The target is a DJ-1/PfpI domain-containing protein from Mamiellales.

Target sequence, possibly one domain of the protein: MGGKQSKRRERTIAIVCTSADSMDGHATGAWLEEIATPYYALLDAGFAVDVVSVKGGKVPIDSASESGDFFTADCQKFYDDEDAKKALANAKALKGVKSGHYAGIYLAGGHGTCVDFLNNATLTRVIEETLAADKPVAADCHGPVALLACKKPNGDSILKGTNATCFTDAEETAVGLAEKVPVLLETEFKKLGAQFNGAADWTPNAVTDGKLVTGQNPASSKACVDAFLALLKK

Starting minibinder: MNEKQEKTLKKFYETAVEVGKETGDSEQALKVFRWAAQWFAHSVPGLDPEEFEAKLQEYLKELVRELRKLAEERKQ

In silico complex, binder last:
């Protein structure tokens, strides 16, 4: 009679979101597709999903992700879904997260992550513990900024020698924010010794190395979560 | 739109043409252009949305023409 609690732990994923709504005066937040697409892909695969944010409570959404071509079918589905909207409005706080509760951790992007994922000691510990337990971690777009502080048990960066991607320097220049971001992710990945794999701007690109999946941009959301799901099913 | 903004939009057009050449995928090329232009518009303070949209549509028409030319050249 192990009960539902042990099964839930093996079948629950945390989607971790920024709580920042501004970056150096630029209004921003999480990127909606990068929450919505993995949310439904994980639910459809039979996982429970906890929406987590750095501070808890309402997840700020970058208004750019709510309009035009960026507002995808999954984004519309998410906003038509009362349970999803409640999860986004009442996200669990990162400080209460225990990595042992989750089968894997999925980091959604948005420029807000440059503010509160960067050098976040709690998020660093959760990621390191998850990977050490041989559980997958995925990070898309700017979400990979959380990986910059992460270490292997031997003290090396988790990015040293690792095949990985993130929002590229070219993409950051294209959106006009290269002078506002606190770090350029591709540049920092290369400094830490990553085997960087960047595709053309705005094209889908997700890279798997061991239990780490990284996605390049919002268009990579489906590829990123599919690679993450593949690791969960092993 | 000022001269710098026009140059940036033209660069997005040129990038999209190159994607079309490299991939043979006109839908992806159009997507690359639209995404870059839309993201740029959100980042630029004071950009007139109607003026920007009009200019965007002009470039989209030209991009469609160019991608059709590339597709016909592949059929040869």
């Amino acid at each position: 009679m192990g009960g539902k609690q042990s099964k839930r732990r093996e079948r629950t994923i945390a989607i971790v979101c920024t709580s920042a709504d501004s970056m150096d005066g630029h209004a921003t937040g999480a990127w909606l597709e990068e929450i919505a697409t993995p949310y439904y892909a994980l639910l459809d695969a039979g996982f429970a999903v906890d929406v987590v944010s750095v501070k808890g409570g309402k997840v700020p959404i970058d208004s750019a992700s709510e309009s035009g071509d960026f507002f995808t079918a999954d984004c519309q589905k998410f906003y038509d879904d009362e349970d999803a909207k409640k999860a986004l409005a009442n996200a669990k706080a990162l400080k209460g997260v225990k990595s042992g509760h989750y089968a894997g951790i999925y980091l959604a992007g948005g420029h807000g992550t440059c503010v509160d994922f960067l050098n976040n000691a709690t998020l660093t510990r959760v990621i390191e513990e998850t990977l050490a337990a041989d559980k997958p971690v995925a990070a898309d777009c700017h979400g990979p900024v959380a990986l910059l502080a992460c270490k292997k048990p031997n003290g090396d960066s988790i990015l040293k020698g690792t095949n990985a991607t993130c929002f590229t320097d070219a993409e950051e220049t294209a959106v006009g924010l290269a002078e506002k971001v606190p770090v350029l992710l591709e540049t920092e990945f290369k400094k830490l010794g990553a085997q960087f794999n960047g595709a053309a701007d705005w094209t889908p690109n997700a890279v798997t190395d061991g239990k780490l999946v990284t996605g390049q941009n919002p268009a990579s959301s489906k590829a990123c979560v599919d690679a993450f799901l593949a690791l969960l099913k092993k | 739109m000022n001269e710098k903004q026009e140059k940036t939009l033209k660069k997005f057009y040129e990038t999209a043409v190159e994607v079309g050449k490299e991939t043979g995928d006109s839908e992806q090329a159009l997507k690359v252009f639209r995404w870059a232009a839309q993201w740029f518009a959100h980042s630029v303070p004071g950009l007139d949305p109607e003026e920007f949209e009009a200019k965007l549509q002009e470039y989209l028409k030209e991009l469609v023409r160019e991608l059709r030319k590339l597709a016909e050249e592949r059929k040869q």

Nothing here is measured in a lab: every structure and outcome is a computer prediction.

What does W39D do? Trp39, in the binder's second helix, rests against the target's Trp31, Phe70, Phe167, Val175, Trp202 and Pro218.

Result: The variant ranks worse, with no reliable binding arrangement. A small, charged side chain probably cannot fill this largely aromatic pocket.

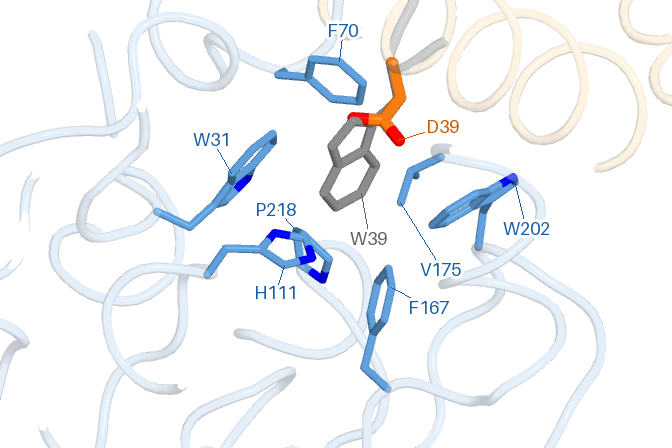
W39D is overlaid on the earlier pose near target Trp31, Phe70 and Trp202, with the old side chain gray, the new one orange and target residues blue. In every panel, a dashed line is a polar contact in that particular model; the text counts only contacts that most of the models share.

How do R34E, A36L and H42L fare together? In binder helix 2, Arg34 forms a salt bridge with target Asp69, Ala36 touches target Trp202, and His42 contacts target Ala64 and hydrogen-bonds to target Ser67.

Result: They come out behind in the prediction, and the binder's placement is uncertain. Glutamate may repel Asp69, and leucine cannot make histidine's hydrogen bond, but no mutation is tested alone.

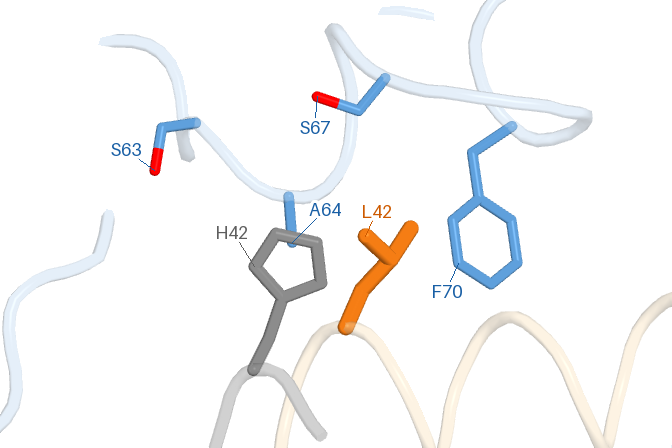
H42L is shown near target Ser63, Ala64 and Ser67.

What happens with Q38L? Gln38, in binder helix 2, lies against target Asp69 and Phe70 and hydrogen-bonds to Asp69's side chain and backbone.

Result: It ranks worse and yields no dependable pose. A nonpolar side chain probably suits this acidic loop poorly.

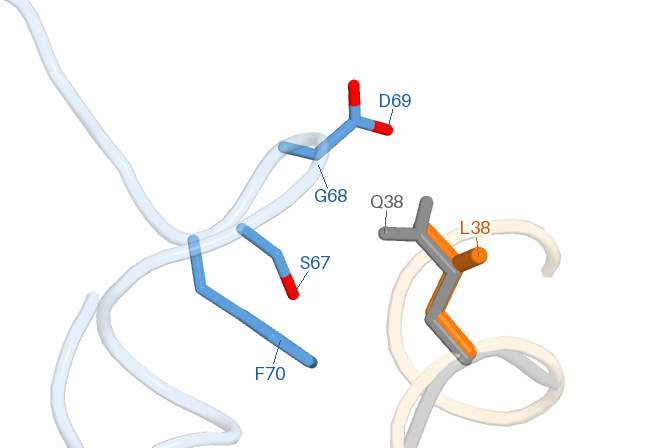
Q38L is overlaid on the earlier pose beside target Asp69 and Phe70.

What follows from W35Q with F40Y? In binder helix 2, Trp35 contacts target Phe70, Trp202, Pro218 and Ala219, while Phe40 only grazes target Ala174.

Result: The pair ranks far better and becomes the best design so far. Gln35 touches target Asp69 and Phe70, and Tyr40 meets target Val175. Binder Gln38 trades its hydrogen bond to Asp69's side chain for one to target Ser67's backbone. Removing bulk may let the helix settle differently, though either mutation could be responsible.

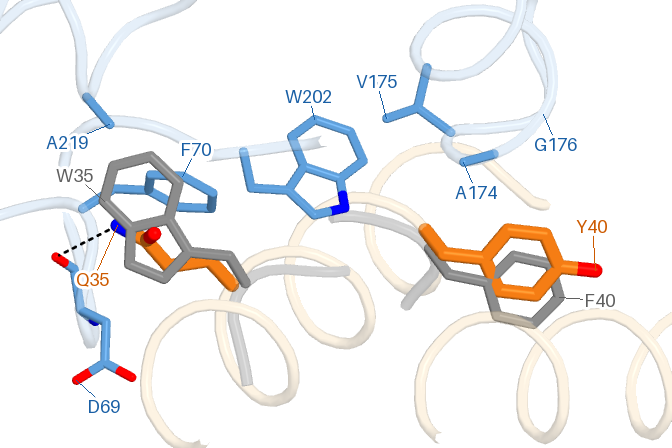
W35Q and F40Y are shown with target Asp69, Phe70, Val175 and Trp202.

What about adding F12I, A36P and S43N? Phe12, in binder helix 1, touches target Ala174. In helix 2, Ala36 touches target Trp202, and Ser43 contacts target Leu177 and hydrogen-bonds to target Val175's backbone.

Result: This variant comes out ahead, and all three mutations are carried forward. Ile12 and Pro36 keep the same partners, while Asn43 retains serine's contacts and adds a hydrogen bond to target His26. The amide's longer reach may help, but its share of the gain is unknown.

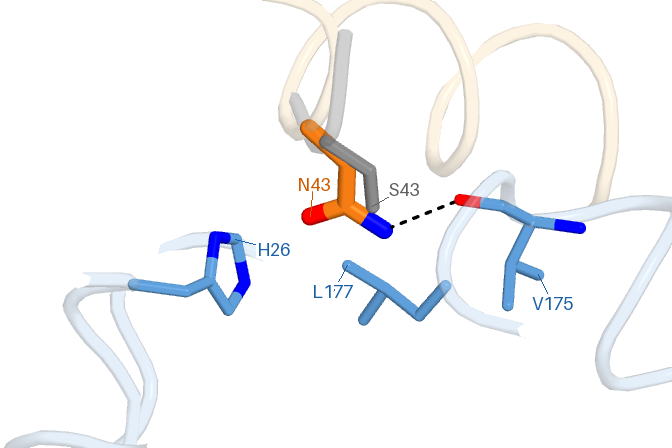
S43N is shown with target His26, Val175 and Leu177.

How does Q35L with N43L compare? Binder Gln35 now touches only target Phe70, and Asn43 hydrogen-bonds to target His26 and Val175.

Result: It ranks far worse. Leu43 touches target Val175 and Leu177 but makes neither hydrogen bond. Leu35 adds contacts with target Asp69 and Trp202, while binder Gln38 loses its bond to target Ser67. Nonpolar contact apparently fails to replace these polar links.

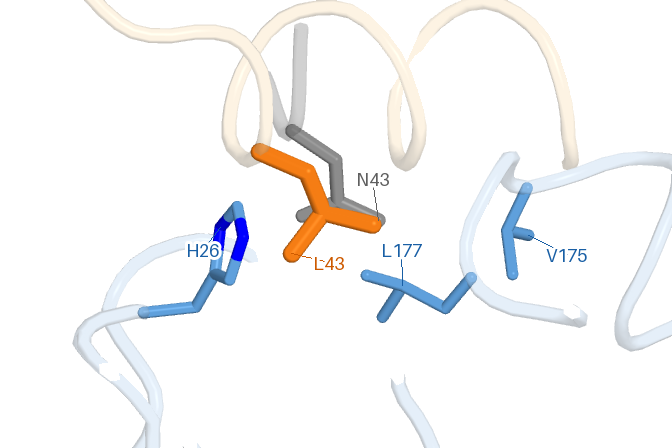
N43L is shown with target His26, Val175 and Leu177.

What does Q35Y do alone? It puts an aromatic ring where the binder's glutamine meets target Phe70.

Result: The variant falls behind in the prediction. Tyr35 also reaches target Asp69 and Trp202, and binder Gln38 again loses its bond to target Ser67. Tryptophan, leucine and tyrosine here all touch Trp202 and all coincide with that bond's absence, suggesting that they shift the helix.

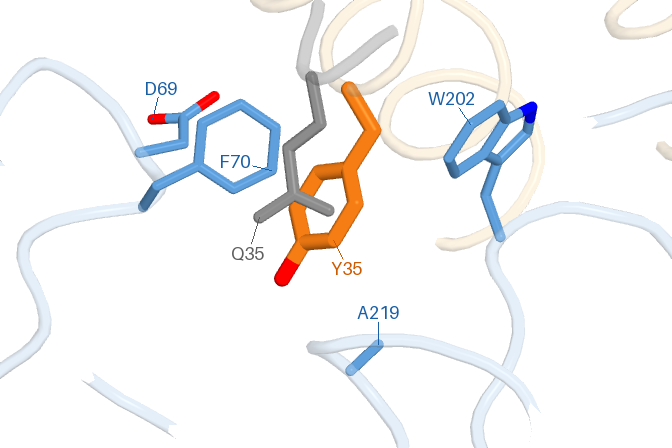
Q35Y is shown with target Asp69, Phe70 and Trp202.

What is the effect of V32Q, P36H and H42D? In binder helix 2, Val32 and Pro36 lie against target Trp202, while His42 hydrogen-bonds to target Ser63 and touches target Ala64.

Result: The combination ranks far worse, with no trustworthy placement. Larger side chains may crowd Trp202, or aspartate may be unwelcome beside an acidic loop.

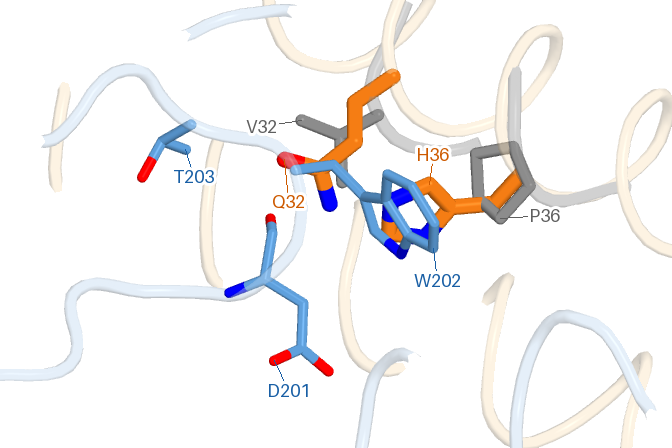
P36H and V32Q are overlaid on the earlier pose near target Asp201, Trp202 and Thr203.

How do Q28R and Q35R fare? Gln28, in binder helix 2, only brushes target Trp202, Thr203 and Pro204, and Gln35 touches target Phe70.

Result: The ranking is about level, so neither is kept. Arg28 contacts target Pro204, while Arg35 still meets Phe70 and hydrogen-bonds to target Asp69's backbone. Position 35 seems to accept a long side chain that is flexible and polar.

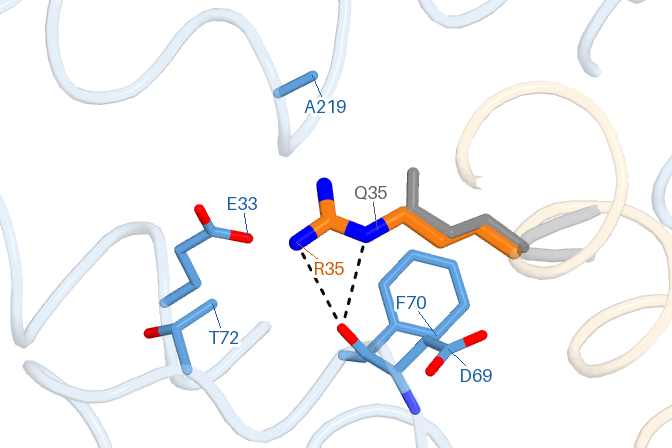
Q35R is shown with target Asp69 and Phe70.

What if Q28R comes with Q38M and N43M? Binder Gln28 barely reaches the target, Gln38 hydrogen-bonds to the backbones of target Ser67 and Asp69, and Asn43 bonds to target His26 and Val175.

Result: This variant comes out far behind, and its pose is unresolved. Since Arg28 is tolerated in the previous variant, the likelier cause is the methionines, which replace polar amides with nonpolar chains.

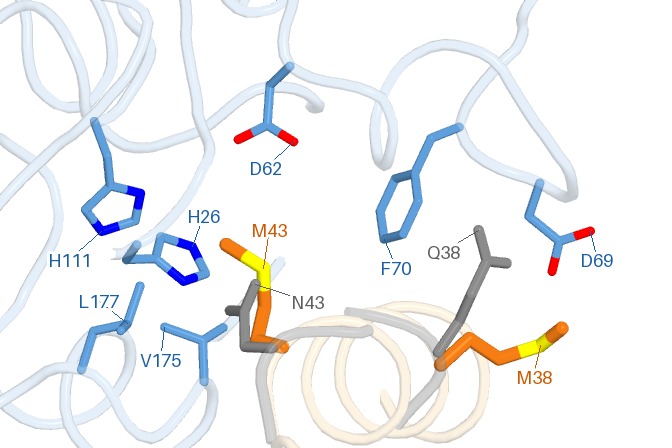
N43M and Q38M are shown with target His26, Asp69, Phe70 and Val175.

What do V19T and Q38R do? Val19, in binder helix 1, touches target Thr203, and Gln38 contacts the target loop from Ser67 to Phe70.

Result: The ranking hardly moves, and neither is adopted. Neither new residue holds a steady target contact, although binder Gln35 regains target Asp69. Gln38's hydrogen bonds therefore appear dispensable here. Arginine may succeed where leucine does not because it is comfortable in water near acidic residues.

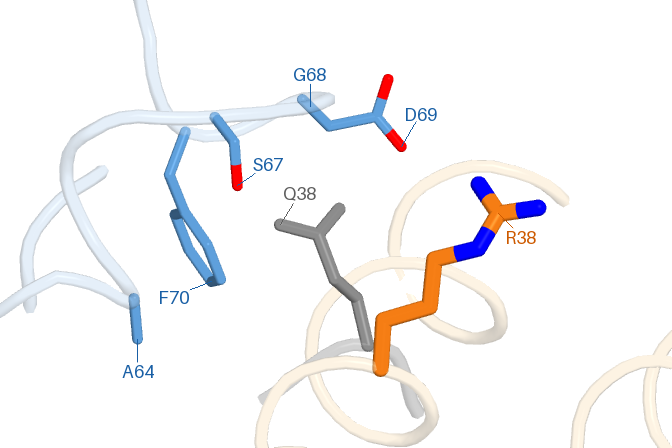
Q38R is shown near target Ser67, Asp69 and Phe70.

How does W39Q compare? Binder Trp39 still occupies the pocket lined by target Trp31, Phe70, Phe167, Val175, Trp202 and Pro218.

Result: It ranks worse. Gln39 reaches only Trp31, Phe70 and Val175, and binder Gln38 loses its bond to target Asp69's backbone. The smaller, polar side chain probably leaves the pocket underfilled.

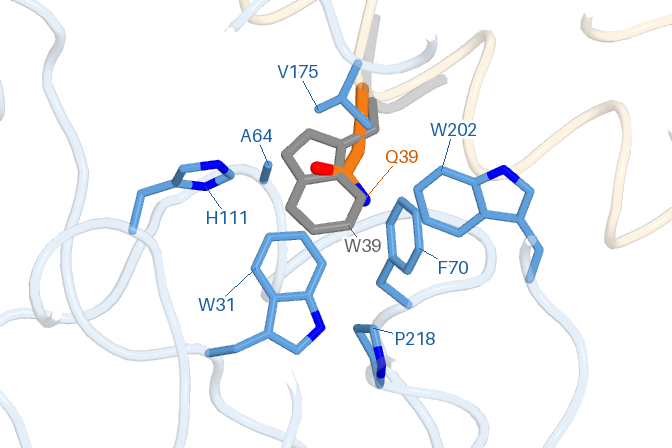
W39Q is shown with target Trp31, Phe70, Val175 and Trp202.

What happens with V32A? Binder Val32 presses its branched side chain against target Trp202.

Result: The variant ranks better and is now the best design so far. Ala32 still touches Trp202, binder Trp39 gains target His111, and two helix 1 contacts disappear. The same shifts elsewhere occur with Q35Y, so they do not explain the gain. Alanine may fit more easily against Trp202 or better stabilize the helix.

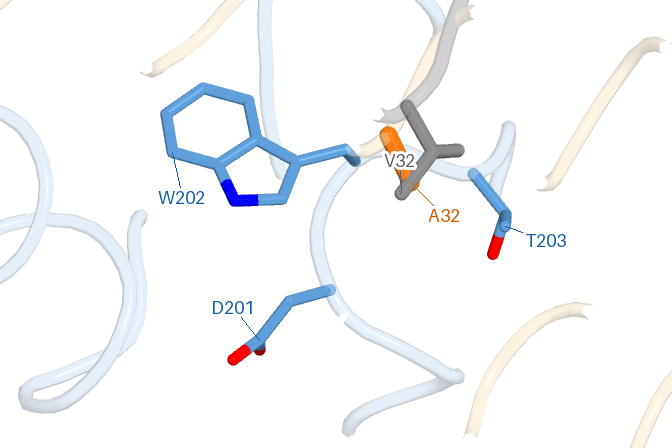
V32A is shown with target Asp201, Trp202 and Thr203.

What comes of T15A, Q28I and W39A? Thr15, in binder helix 1, grazes target Asp201, Gln28 skims target Trp202 through Pro204, and Trp39 fills the aromatic pocket.

Result: They rank worse. Ala15 has no steady partner, Ile28 touches target Thr203, and Ala39 reaches only target Phe70 and Val175. Binder Ala32 also loses Trp202. The emptied pocket is the likeliest cause, consistent with the single mutations at 39.

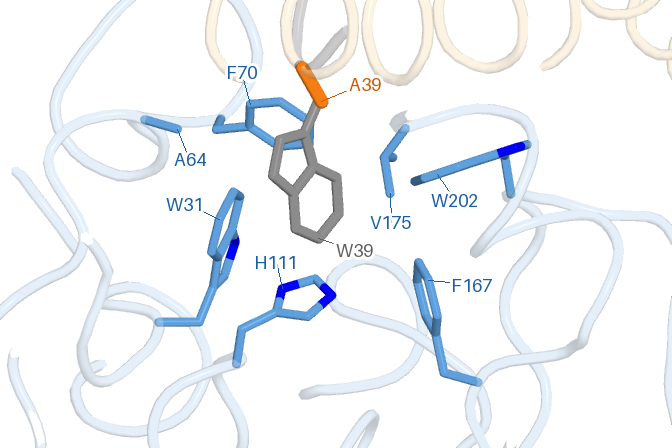
W39A is shown with target Trp31, Phe70, Val175 and Trp202.

How do Q28L, W39L and N43L fare? They replace the binder's peripheral Gln28, its pocket-filling Trp39, and Asn43, which bonds to target His26 and Val175.

Result: The variant lands far behind in the prediction, with no reliable pose. Leucine is probably too small at 39 and cannot make the hydrogen bonds at 43, though these effects are not separated.

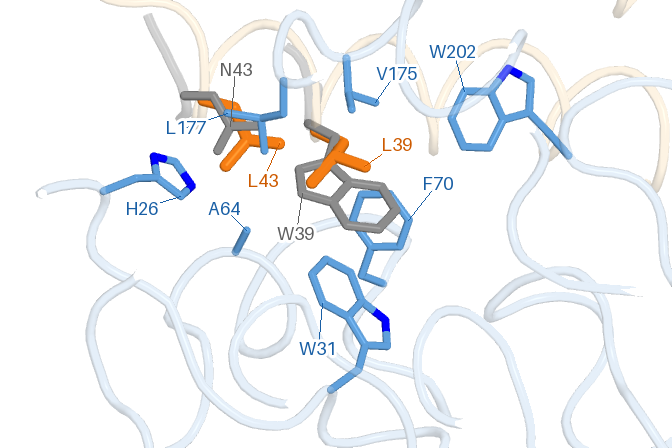
W39L and N43L are shown with target His26, Trp31, Phe70 and Val175.

The best design overall carries F12I, V32A, W35Q, A36P, F40Y and S43N. It ranks far better than the start, with a confidently predicted interface.

Final sequence: MNEKQEKTLKKIYETAVEVGKETGDSEQALKAFRQPAQWYAHNVPGLDPEEFEAKLQEYLKELVRELRKLAEERKQ

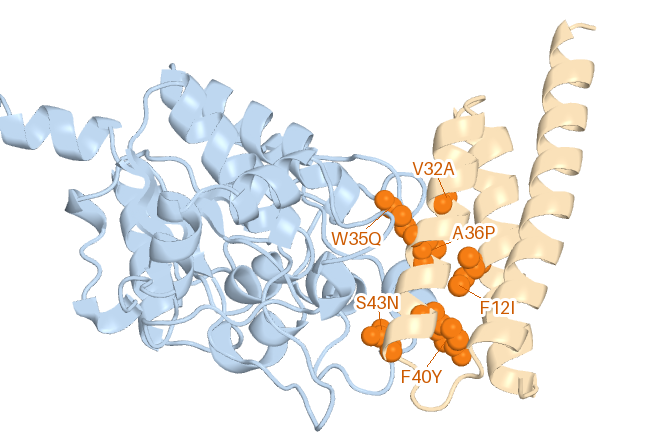
The final complex shows the target in pale blue, the binder in pale orange and side chains that differ from the start as orange spheres.

The predictions favor a binder whose second helix places Trp39 in the target's aromatic pocket, since every variant replacing it ranks worse. Against target Trp202, they favor compact side chains: alanine at binder position 32, with proline accepted at 36. Binder Tyr40 meets target Val175 and Gly176, though its benefit is not isolated.

Around this core, the predictions favor polar binder residues: glutamine or arginine at 35 and 38, and asparagine at 43 to bond with target His26 and Val175. Binder Arg34 pairs with target Asp69, and His42 with target Ser63 and Ala64, but both are changed only in combinations. The choices to avoid are aromatic bulk at 35, nonpolar side chains at 38 or 43 and, more tentatively, large residues at 32 and 36 or acidic ones at 34 and 42.